The target is a CopG family transcriptional regulator from the TACK group of archaea. Its binding site is largely helical, with hydrophobic side chains bordered by charged ones, and the binder is a nanobody (VHH).

Target sequence: MSDFKFEVAVEKLDKALPLPRELSEQVKESLGSVSRKILSEMKKEAVQCPVLGRRVPFLQCYACKNFVRRVRGIVYCRGDPLG

Starting nanobody: QLQLVESGGGLVQAGGSLRLSCTASGSTYNMGWFRQGPGKEREFVAYINSDGSTTYYADSVKGRFTISRDNAKNTLYLQMNSLKSEDTAVYYCAALAPSGGRYRLVWGKGTRVTVSS

Modelled complex:
């Protein structure tokens, strides 16, 4: 059974949120020639992060140590401190 | 660890149709299909986002192939119509997954599609 404290809805946005450069580069390396279109689309999903107290791109949440799973538009988050 | 298993490949005549399936061992985020023809590099075929609302296709398959997903079954599909000999390849299901603070594509083992003239 996964260990989590929060259920956080994924929000869809009209405009992409910025993603930290290291994560952007990793997605580009993984996806190759189509990465720009796909990365731009992926950056239009966001969560209200309960640990950081602000909205972040879903991809940032997906790479986070607190990410447990995403099911039907809900992120299950461990909620452990960051930093 | 996420596992992806493709099925539905086979031999089909040009102009025919085939449906590929990919079953994931757990829920997935965004998924796609890639293919590798003989002596060629693996190439992008189709992409679908997590709820199926956004898709992209390689120009070579647009209008002929349809990607879809059934999240209740953790299954990704590729409907291939109007098949051409150029579509002959091993088709791979792929999903972007986190791995130790990084991303990587998780790949299935592939299913072979052969289109005869």
């Amino acid at each position: 059974m996964s260990d989590f404290k929060f259920e956080v809805a994924v929000e869809k946005l009209d405009k992409a949120l910025p993603l930290p450069r290291e994560l952007s580069e990793q997605v580009k390396e993984s996806l190759g020639s189509v990465s720009r279109k796909i990365l731009s689309e992926m950056k239009k999903e966001a969560v209200q992060c309960p640990v950081l107290g602000r909205r972040v791109p879903f991809l940032q949440c997906y790479a986070c140590k607190n990410f447990v799973r995403r099911v039907r538009g809900i992120v299950y988050c461990r909620g452990d401190p960051l930093g | 660890q996420l596992q992806l298993v493709e099925s539905g490949g086979g031999l089909v005549q040009a102009g025919g149709s085939l449906r590929l399936s990919c079953t994931a061992s757990g829920s997935t985020y965004n998924m796609g299909w890639f293919r590798q023809g003989p002596g060629k590099e693996r190439e992008f075929v189709a992409y679908i986002n997590s709820d199926g609302s956004t898709t992209y296709y390689a120009d070579s398959v647009k209008g002929r192939f349809t990607i879809s997903r059934d999240n209740a079954k953790n299954t990704l599909y590729l409907q291939m119509n109007s098949l051409k000999s150029e579509d002959t390849a091993v088709y791979y299901c792929a999903a972007l997954a986190p791995s130790g603070g990084r991303y990587r594509l998780v790949w299935g083992k592939g299913t072979r599609v052969t289109v005869s003239s």

The site includes target Leu23, Val27, Ile38, Glu41, Met42, Leu59 and Tyr62 in helices, Arg70 on a strand, and Lys12 and Glu45 in loops. Numbering is sequential along each chain and follows no antibody scheme. All structures and effects on binding here come from computation, not experiment. Each variant mutates the reference, the best nanobody so far, and is compared with it.

## Variant 1: Tyr56 to Glu

Binder Tyr56, which rests on target Lys37 and Ile38 at the end of CDR2, becomes Glu. This is predicted to destabilize the complex severely, and no reliable pose emerges. Glutamate could in principle pair with the lysine, but probably cannot replace the ring's packing.

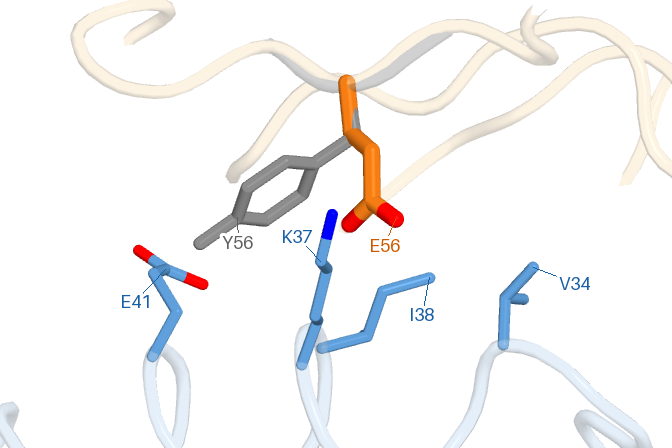
Tyr56 to Glu laid onto the reference pose, with the old side chain gray, the new one orange, and target Val34, Lys37, Ile38 and Glu41 blue. Throughout, dashed lines are the polar contacts of just the one model drawn; the text goes by what most predictions agree on, which may be fewer bonds.

## Variant 2: Pro98 to Ser

In CDR3, Pro98 to Ser replaces a residue that lies against target Tyr62. The mutation is expected to reduce affinity sharply. The binder cannot be placed with confidence, perhaps because proline both supplies a nonpolar contact and restrains the loop.

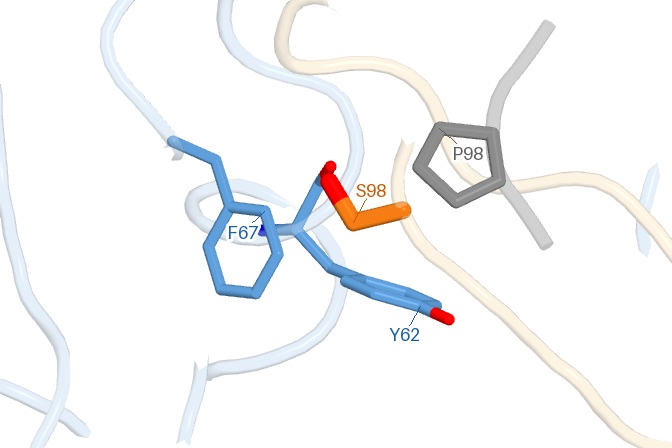
Pro98 to Ser laid onto the reference pose, near target Tyr62 and Phe67.

## Variant 3: Pro98 to Asp, Tyr103 to Leu

Both mutations fall in CDR3. Pro98 meets target Tyr62, while Tyr103 nestles among target Leu23, Gln26, Val27, Leu59, Tyr62 and Ala63, hydrogen bonding to Gln26 and the Leu59 backbone. The pair is predicted to destabilize the complex greatly and leaves the pose uncertain. Since replacing the proline alone is already costly, leucine's share is unknown.

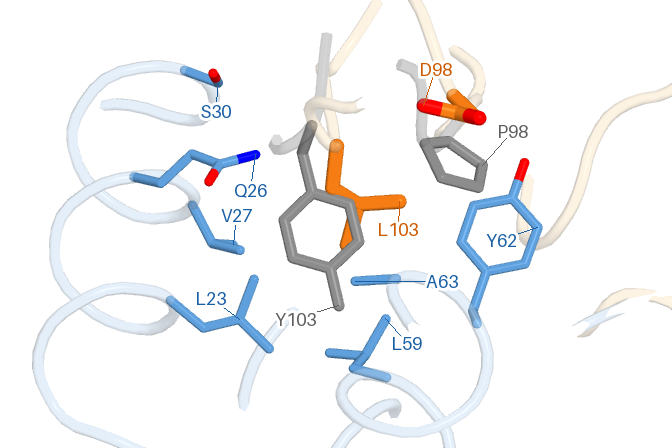
Pro98 to Asp and Tyr103 to Leu, with target Leu23, Gln26, Val27, Leu59 and Tyr62.

## Variant 4: Tyr47 to Asn, Gly101 to Asn

Tyr47, at the start of CDR2, covers target Ile38 and Met42 and hydrogen bonds to Glu41, while Gly101 in CDR3 grazes target Ala63. Changing both to Asn is expected to reduce affinity heavily. No dependable pose results. Lost aromatic packing or a less flexible loop could be responsible.

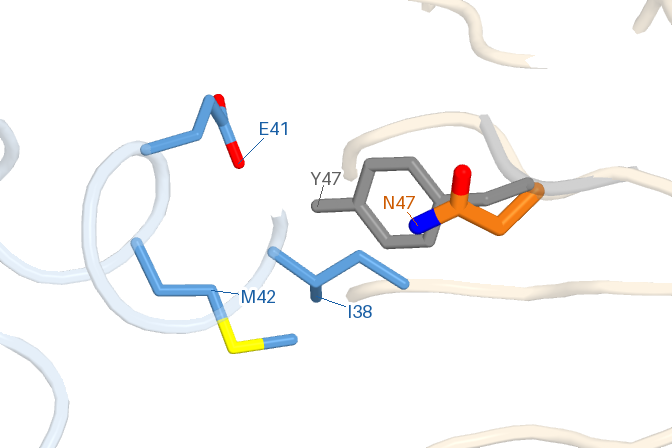
Tyr47 to Asn laid onto the reference pose, beside target Ile38, Glu41 and Met42.

## Variant 5: Ser50 to Glu

Ser50 in CDR2 hydrogen bonds to target Arg70. Glu in its place is predicted to stabilize the complex, and this variant becomes the reference. Glu50 lies along Arg70 and forms a salt bridge with it, so charge complementarity is the likely reason. Binder Pro98 also picks up target Phe67.

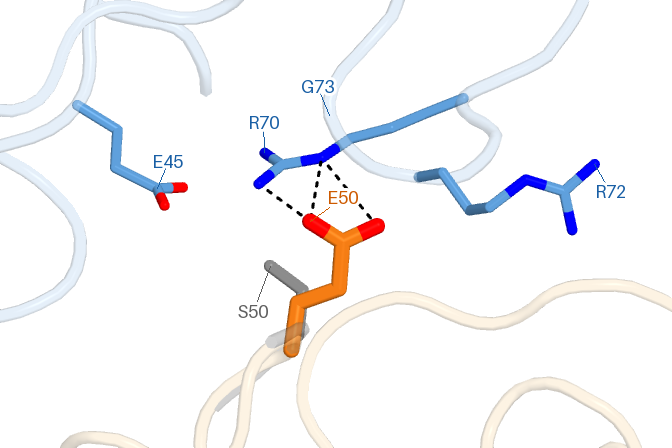
Ser50 to Glu, with target Glu45, Arg70 and Arg72.

## Variant 6: Asn30 to Tyr, Tyr56 to His

Asn30 in CDR1 touches target Met42, and Tyr56 sits on target Lys37 and Ile38. Together the mutations are expected to enhance affinity, and both join Glu50 in the reference.

Tyr30 reaches Ile38 as well as Met42, while His56 keeps only Lys37. Binder Tyr29 and Leu96 gain packing on Met42, and binder Tyr47 on target Glu41, though Pro98 leaves target Phe67. Fuller cover of the methionine may explain the gain, but neither mutation is tested alone.

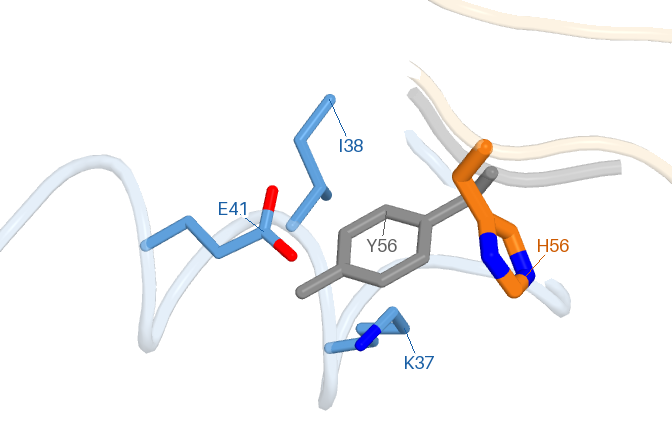
Tyr56 to His, with target Lys37, Ile38 and Glu41.

## Variant 7: Tyr30 to Asn, Glu50 to Ser

Tyr30, on target Ile38 and Met42, and Glu50, paired with target Arg70, return to their starting identities. This is predicted to destabilize the complex strongly, with no trustworthy pose. Only His56 now differs from the start, which suggests that it does not carry the previous gain by itself.

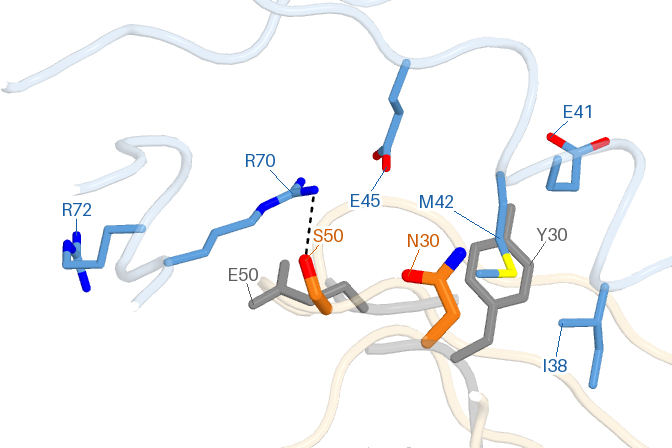
Tyr30 to Asn and Glu50 to Ser, with target Ile38, Met42 and Arg70.

## Variant 8: Leu105 to Tyr

Late in CDR3, Leu105 contacts target Ser30. Tyr here is expected to leave affinity about the same and is not kept. It adds target Leu31 and a hydrogen bond to the Val27 backbone, but binder Tyr47 loses its hold on target Glu41, so the changes may cancel.

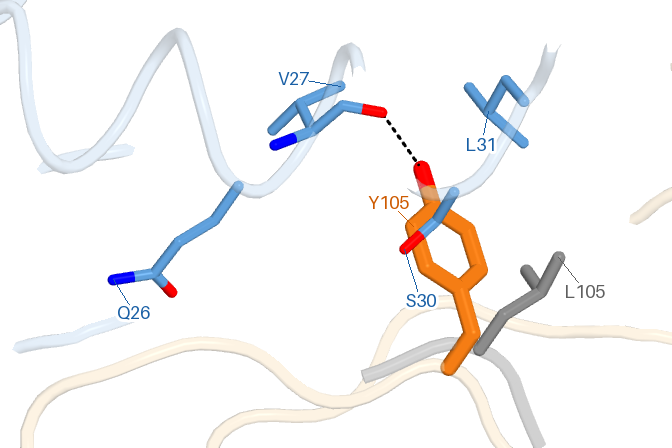
Leu105 to Tyr, with target Val27, Ser30 and Leu31.

## Variant 9: Ser27 to Glu

Ser27 in CDR1 lightly brushes target Arg70. With Glu, predicted stability hardly moves, and the reference stands. The new side chain only skims target Arg69, Arg70 and Val71, apparently too loosely to benefit from the positive charges.

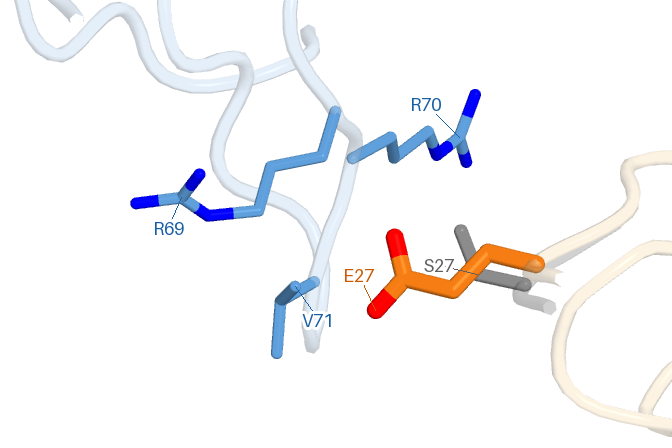
Ser27 to Glu, with target Arg69, Arg70 and Val71.

## Variant 10: Glu50 to Lys

This mutation reverses the charge of the binder residue bridged to target Arg70. It is expected to reduce affinity greatly. Lys50 scarcely meets the arginine, consistent with repulsion between like charges. Binder Tyr30 also shifts from target Ile38 toward Phe58, Leu59 and Tyr62, and binder Tyr47 loses its hydrogen bond to target Glu41.

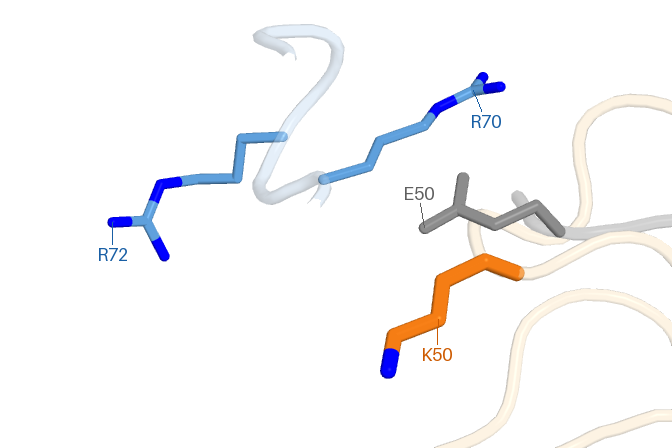
Glu50 to Lys, with target Arg70 and Arg72.

## Variant 11: Ser27 to Gln, Thr28 to Val

In CDR1, Ser27 grazes target Arg70 and Thr28 has no lasting partner. The mutations are predicted to leave stability essentially unchanged, and neither is retained. Both new residues make only glancing contact. Neighbouring Tyr29 trades target Met42 and Glu45 for Phe67 and the Arg70 backbone, seemingly an even exchange.

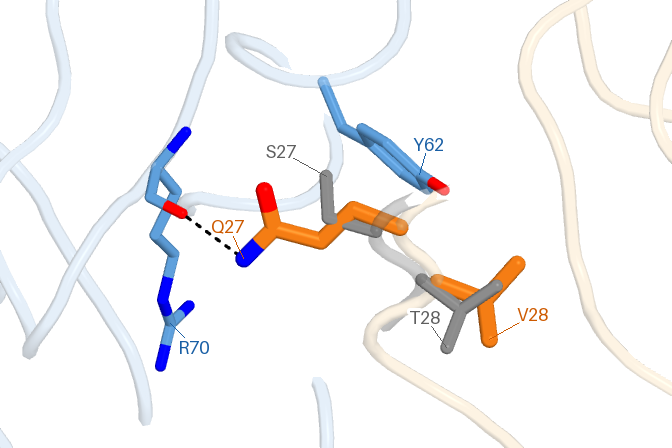
Ser27 to Gln and Thr28 to Val, with target Tyr62 and Arg70.

## Variant 12: Pro98 to Met

Met replaces the CDR3 proline that rests on target Tyr62, a change predicted to destabilize the complex. Met98 settles on target Ala63 instead, and the backbone of binder Leu96 loses its hydrogen bond to Tyr62. Hydrophobicity alone seems insufficient here, and proline may hold the backbone in position for that bond.

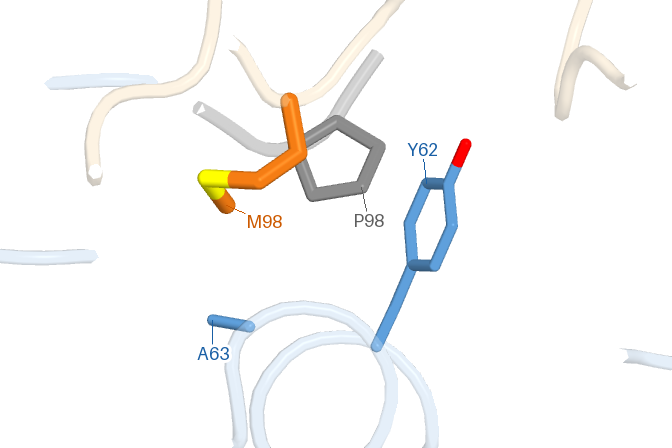
Pro98 to Met, with target Tyr62 and Ala63.

## Variant 13: Tyr30 to Asn, Pro98 to Ser

Small polar residues replace Tyr30, on target Ile38 and Met42, and Pro98, on target Tyr62. They are expected to reduce affinity by a wide margin. Ser98 still contacts Tyr62 and adds Ala63, but Asn30 merely brushes target Glu45, and binder Tyr29 loses packing on Met42. Uncovering this hydrophobic patch probably contributes, although Ser98 is also unfavorable alone.

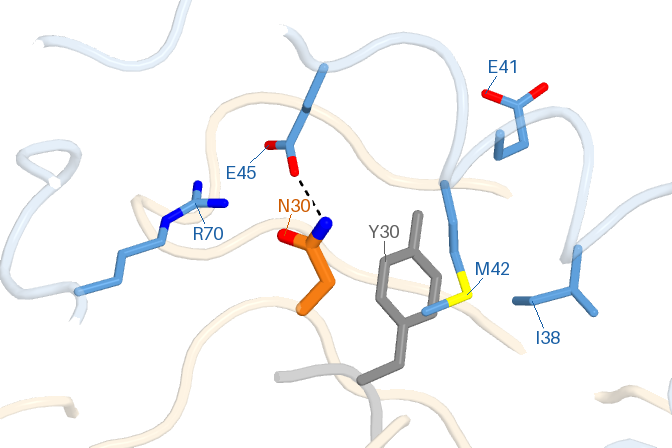
Tyr30 to Asn, with target Ile38, Met42 and Glu45.

## Variant 14: Ser53 to Tyr, Tyr103 to Ser

Ser53 in CDR2 hydrogen bonds to target Lys12, and Tyr103 spans the target helices bearing Val27 and Leu59. The double mutation is predicted to destabilize the complex. Tyr53 finds no steady partner, while Ser103 retains only faint contacts and none of the hydrogen bonds. Serine is probably too small for this space, though the lost Lys12 bond may also count.

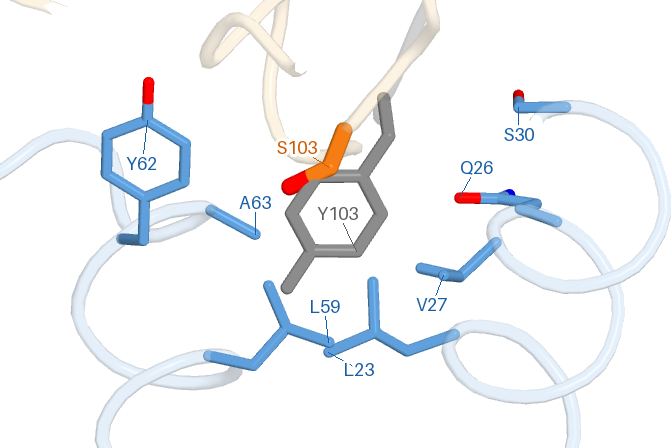
Tyr103 to Ser, with target Leu23, Gln26, Val27, Leu59 and Tyr62.

## Variant 15: Tyr30 to Asn, Asn49 to Tyr

Tyr30 covers target Ile38 and Met42, whereas Asn49 in CDR2 just reaches target Lys12. Swapping their side chains is expected to reduce affinity steeply. Tyr49 lies on target Glu41 and Glu45 and bonds to the Glu41 backbone, but binder Tyr47 loses Glu41. Asn30 hardly meets Met42, and binder Leu96 loses packing there. The new ring apparently cannot make up for these losses.

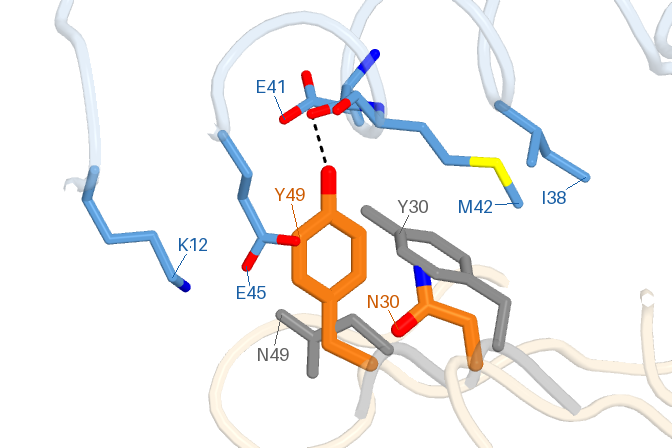
Tyr30 to Asn and Asn49 to Tyr, with target Lys12, Ile38, Glu41, Met42 and Glu45.

## Variant 16: Tyr29 to Gly, Asp51 to Ile

Tyr29 in CDR1 sits among target Met42, Phe58, Tyr62 and Arg70 and hydrogen bonds to Glu45. Asp51 in CDR2 forms a salt bridge with target Lys12. Replacing both is predicted to destabilize the complex severely. Gly29 offers only a backbone hydrogen bond to Tyr62, and Ile51 skims target Arg70 and Gly73. Binder Tyr30 moves off target Ile38 toward Phe58 and Tyr62, perhaps filling the vacancy. The costs of losing the ring and the salt bridge cannot be separated.

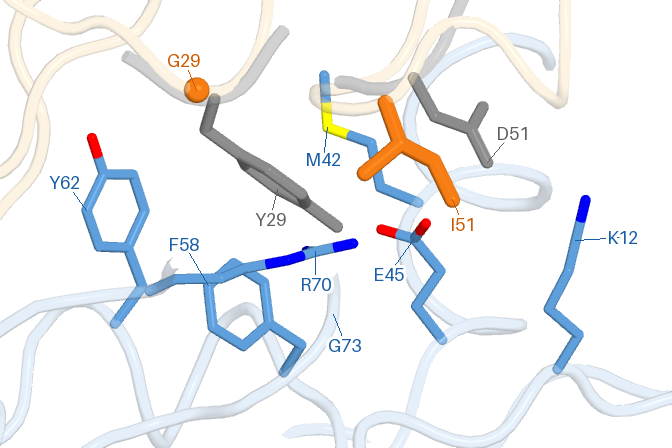
Tyr29 to Gly and Asp51 to Ile, with target Lys12, Met42, Glu45, Phe58, Tyr62 and Arg70.

## Variant 17: Tyr30 to Ile, Tyr47 to Asn

Both binder tyrosines touch target Ile38, with Tyr30 also on Met42 and Tyr47 bonded to Glu41. These mutations are expected to reduce affinity. Ile30 keeps the same partners, and Asn47 keeps Ile38 but loses Glu41. Smaller side chains may fit less closely, but binder Thr54 and Leu96 gain packing, so the contacts do not fully explain the result.

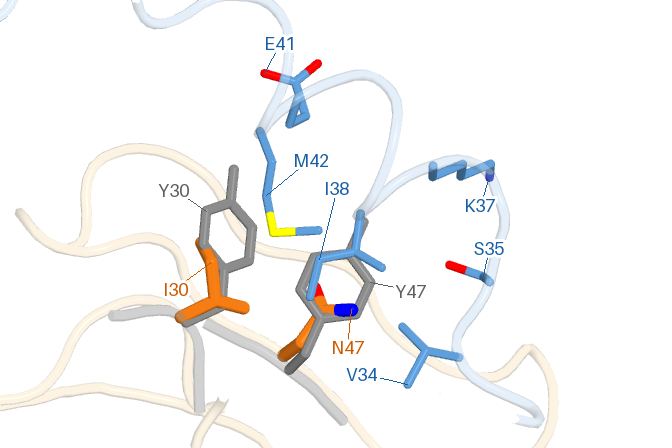
Tyr30 to Ile and Tyr47 to Asn, with target Ile38, Glu41 and Met42.

## Variant 18: Tyr47 to Met, Glu50 to Ser

Tyr47 contacts target Ile38 and hydrogen bonds to Glu41, while Glu50 pairs with target Arg70. The combination is predicted to stabilize the complex and becomes the reference.

Met47 lies against target Leu31 and Ile38, and Ser50 only grazes Arg70. Target Glu41 gains a hydrogen bond from binder Tyr30 and packing from Thr54, while binder His56 reaches Ile38. The flexible, nonpolar methionine plausibly allows a fit that outweighs the lost salt bridge, though it is not tested alone.

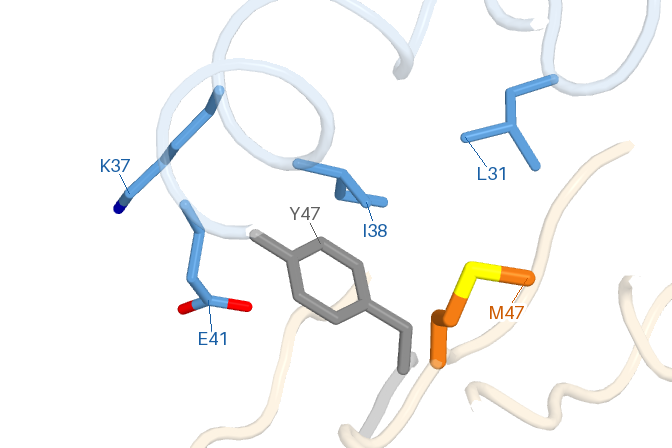
Tyr47 to Met, with target Leu31, Lys37, Ile38 and Glu41.

## Variant 19: Gly101 to Asp, Arg102 to Tyr

In CDR3, Gly101 lightly touches target Leu23 and Ala63, and Arg102 leans on target Gln26. Mutating the pair is expected to reduce affinity. Tyr102 still rests on Gln26, which Asp101 just brushes. The contacts offer little explanation, but lost glycine flexibility or a more negative loop near target Glu29 may matter.

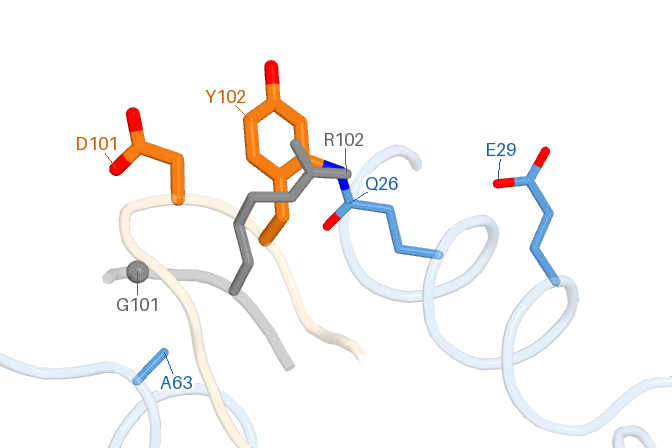
Gly101 to Asp and Arg102 to Tyr, with target Gln26, Glu29 and Ala63.

## Final design

The best design is variant 18: QLQLVESGGGLVQAGGSLRLSCTASGSTYYMGWFRQGPGKEREFVAMINSDGSTTHYADSVKGRFTISRDNAKNTLYLQMNSLKSEDTAVYYCAALAPSGGRYRLVWGKGTRVTVSS

It carries Asn30 to Tyr, Tyr47 to Met and Tyr56 to His, with position 50 back at Ser. Together these mutations are expected to enhance affinity greatly over the start, and the interface is modelled with confidence.

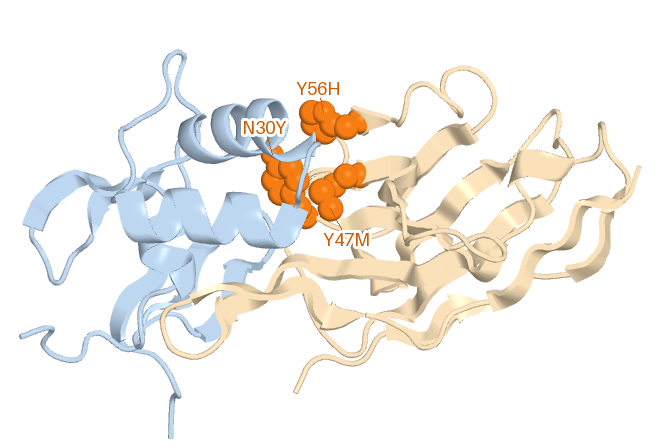
The final complex, with the target pale blue, the binder pale orange and side chains that differ from the start as orange spheres.

## What the target wants from a binder

The predictions favor broad nonpolar cover of target Leu31, Ile38 and Met42. In the binder, this means aromatic residues at 29 and 30 and Met at 47, supported by Leu96, Leu105 and, on target Val34, Phe44. Polar groups on rings serve the acidic rim, where binder Tyr29 bonds to target Glu45, and binder Tyr30 and His56 to target Glu41.

In CDR3, the models favor Pro98 against target Tyr62, an intact backbone bond from Leu96 to that tyrosine, and a large aromatic at 103. At binder position 50, Glu helps in the starting background but is dispensable alongside Met47. The substitutions tried at 27, 28 and 105 make little difference.

The predictions argue against Lys at 50, Glu at 56 and replacing Pro98. On the less direct evidence of paired mutations, they also disfavor shrinking Tyr29, Tyr30 or Tyr103, placing Asn at 47, and changing Gly101 and Arg102 together to Asp and Tyr.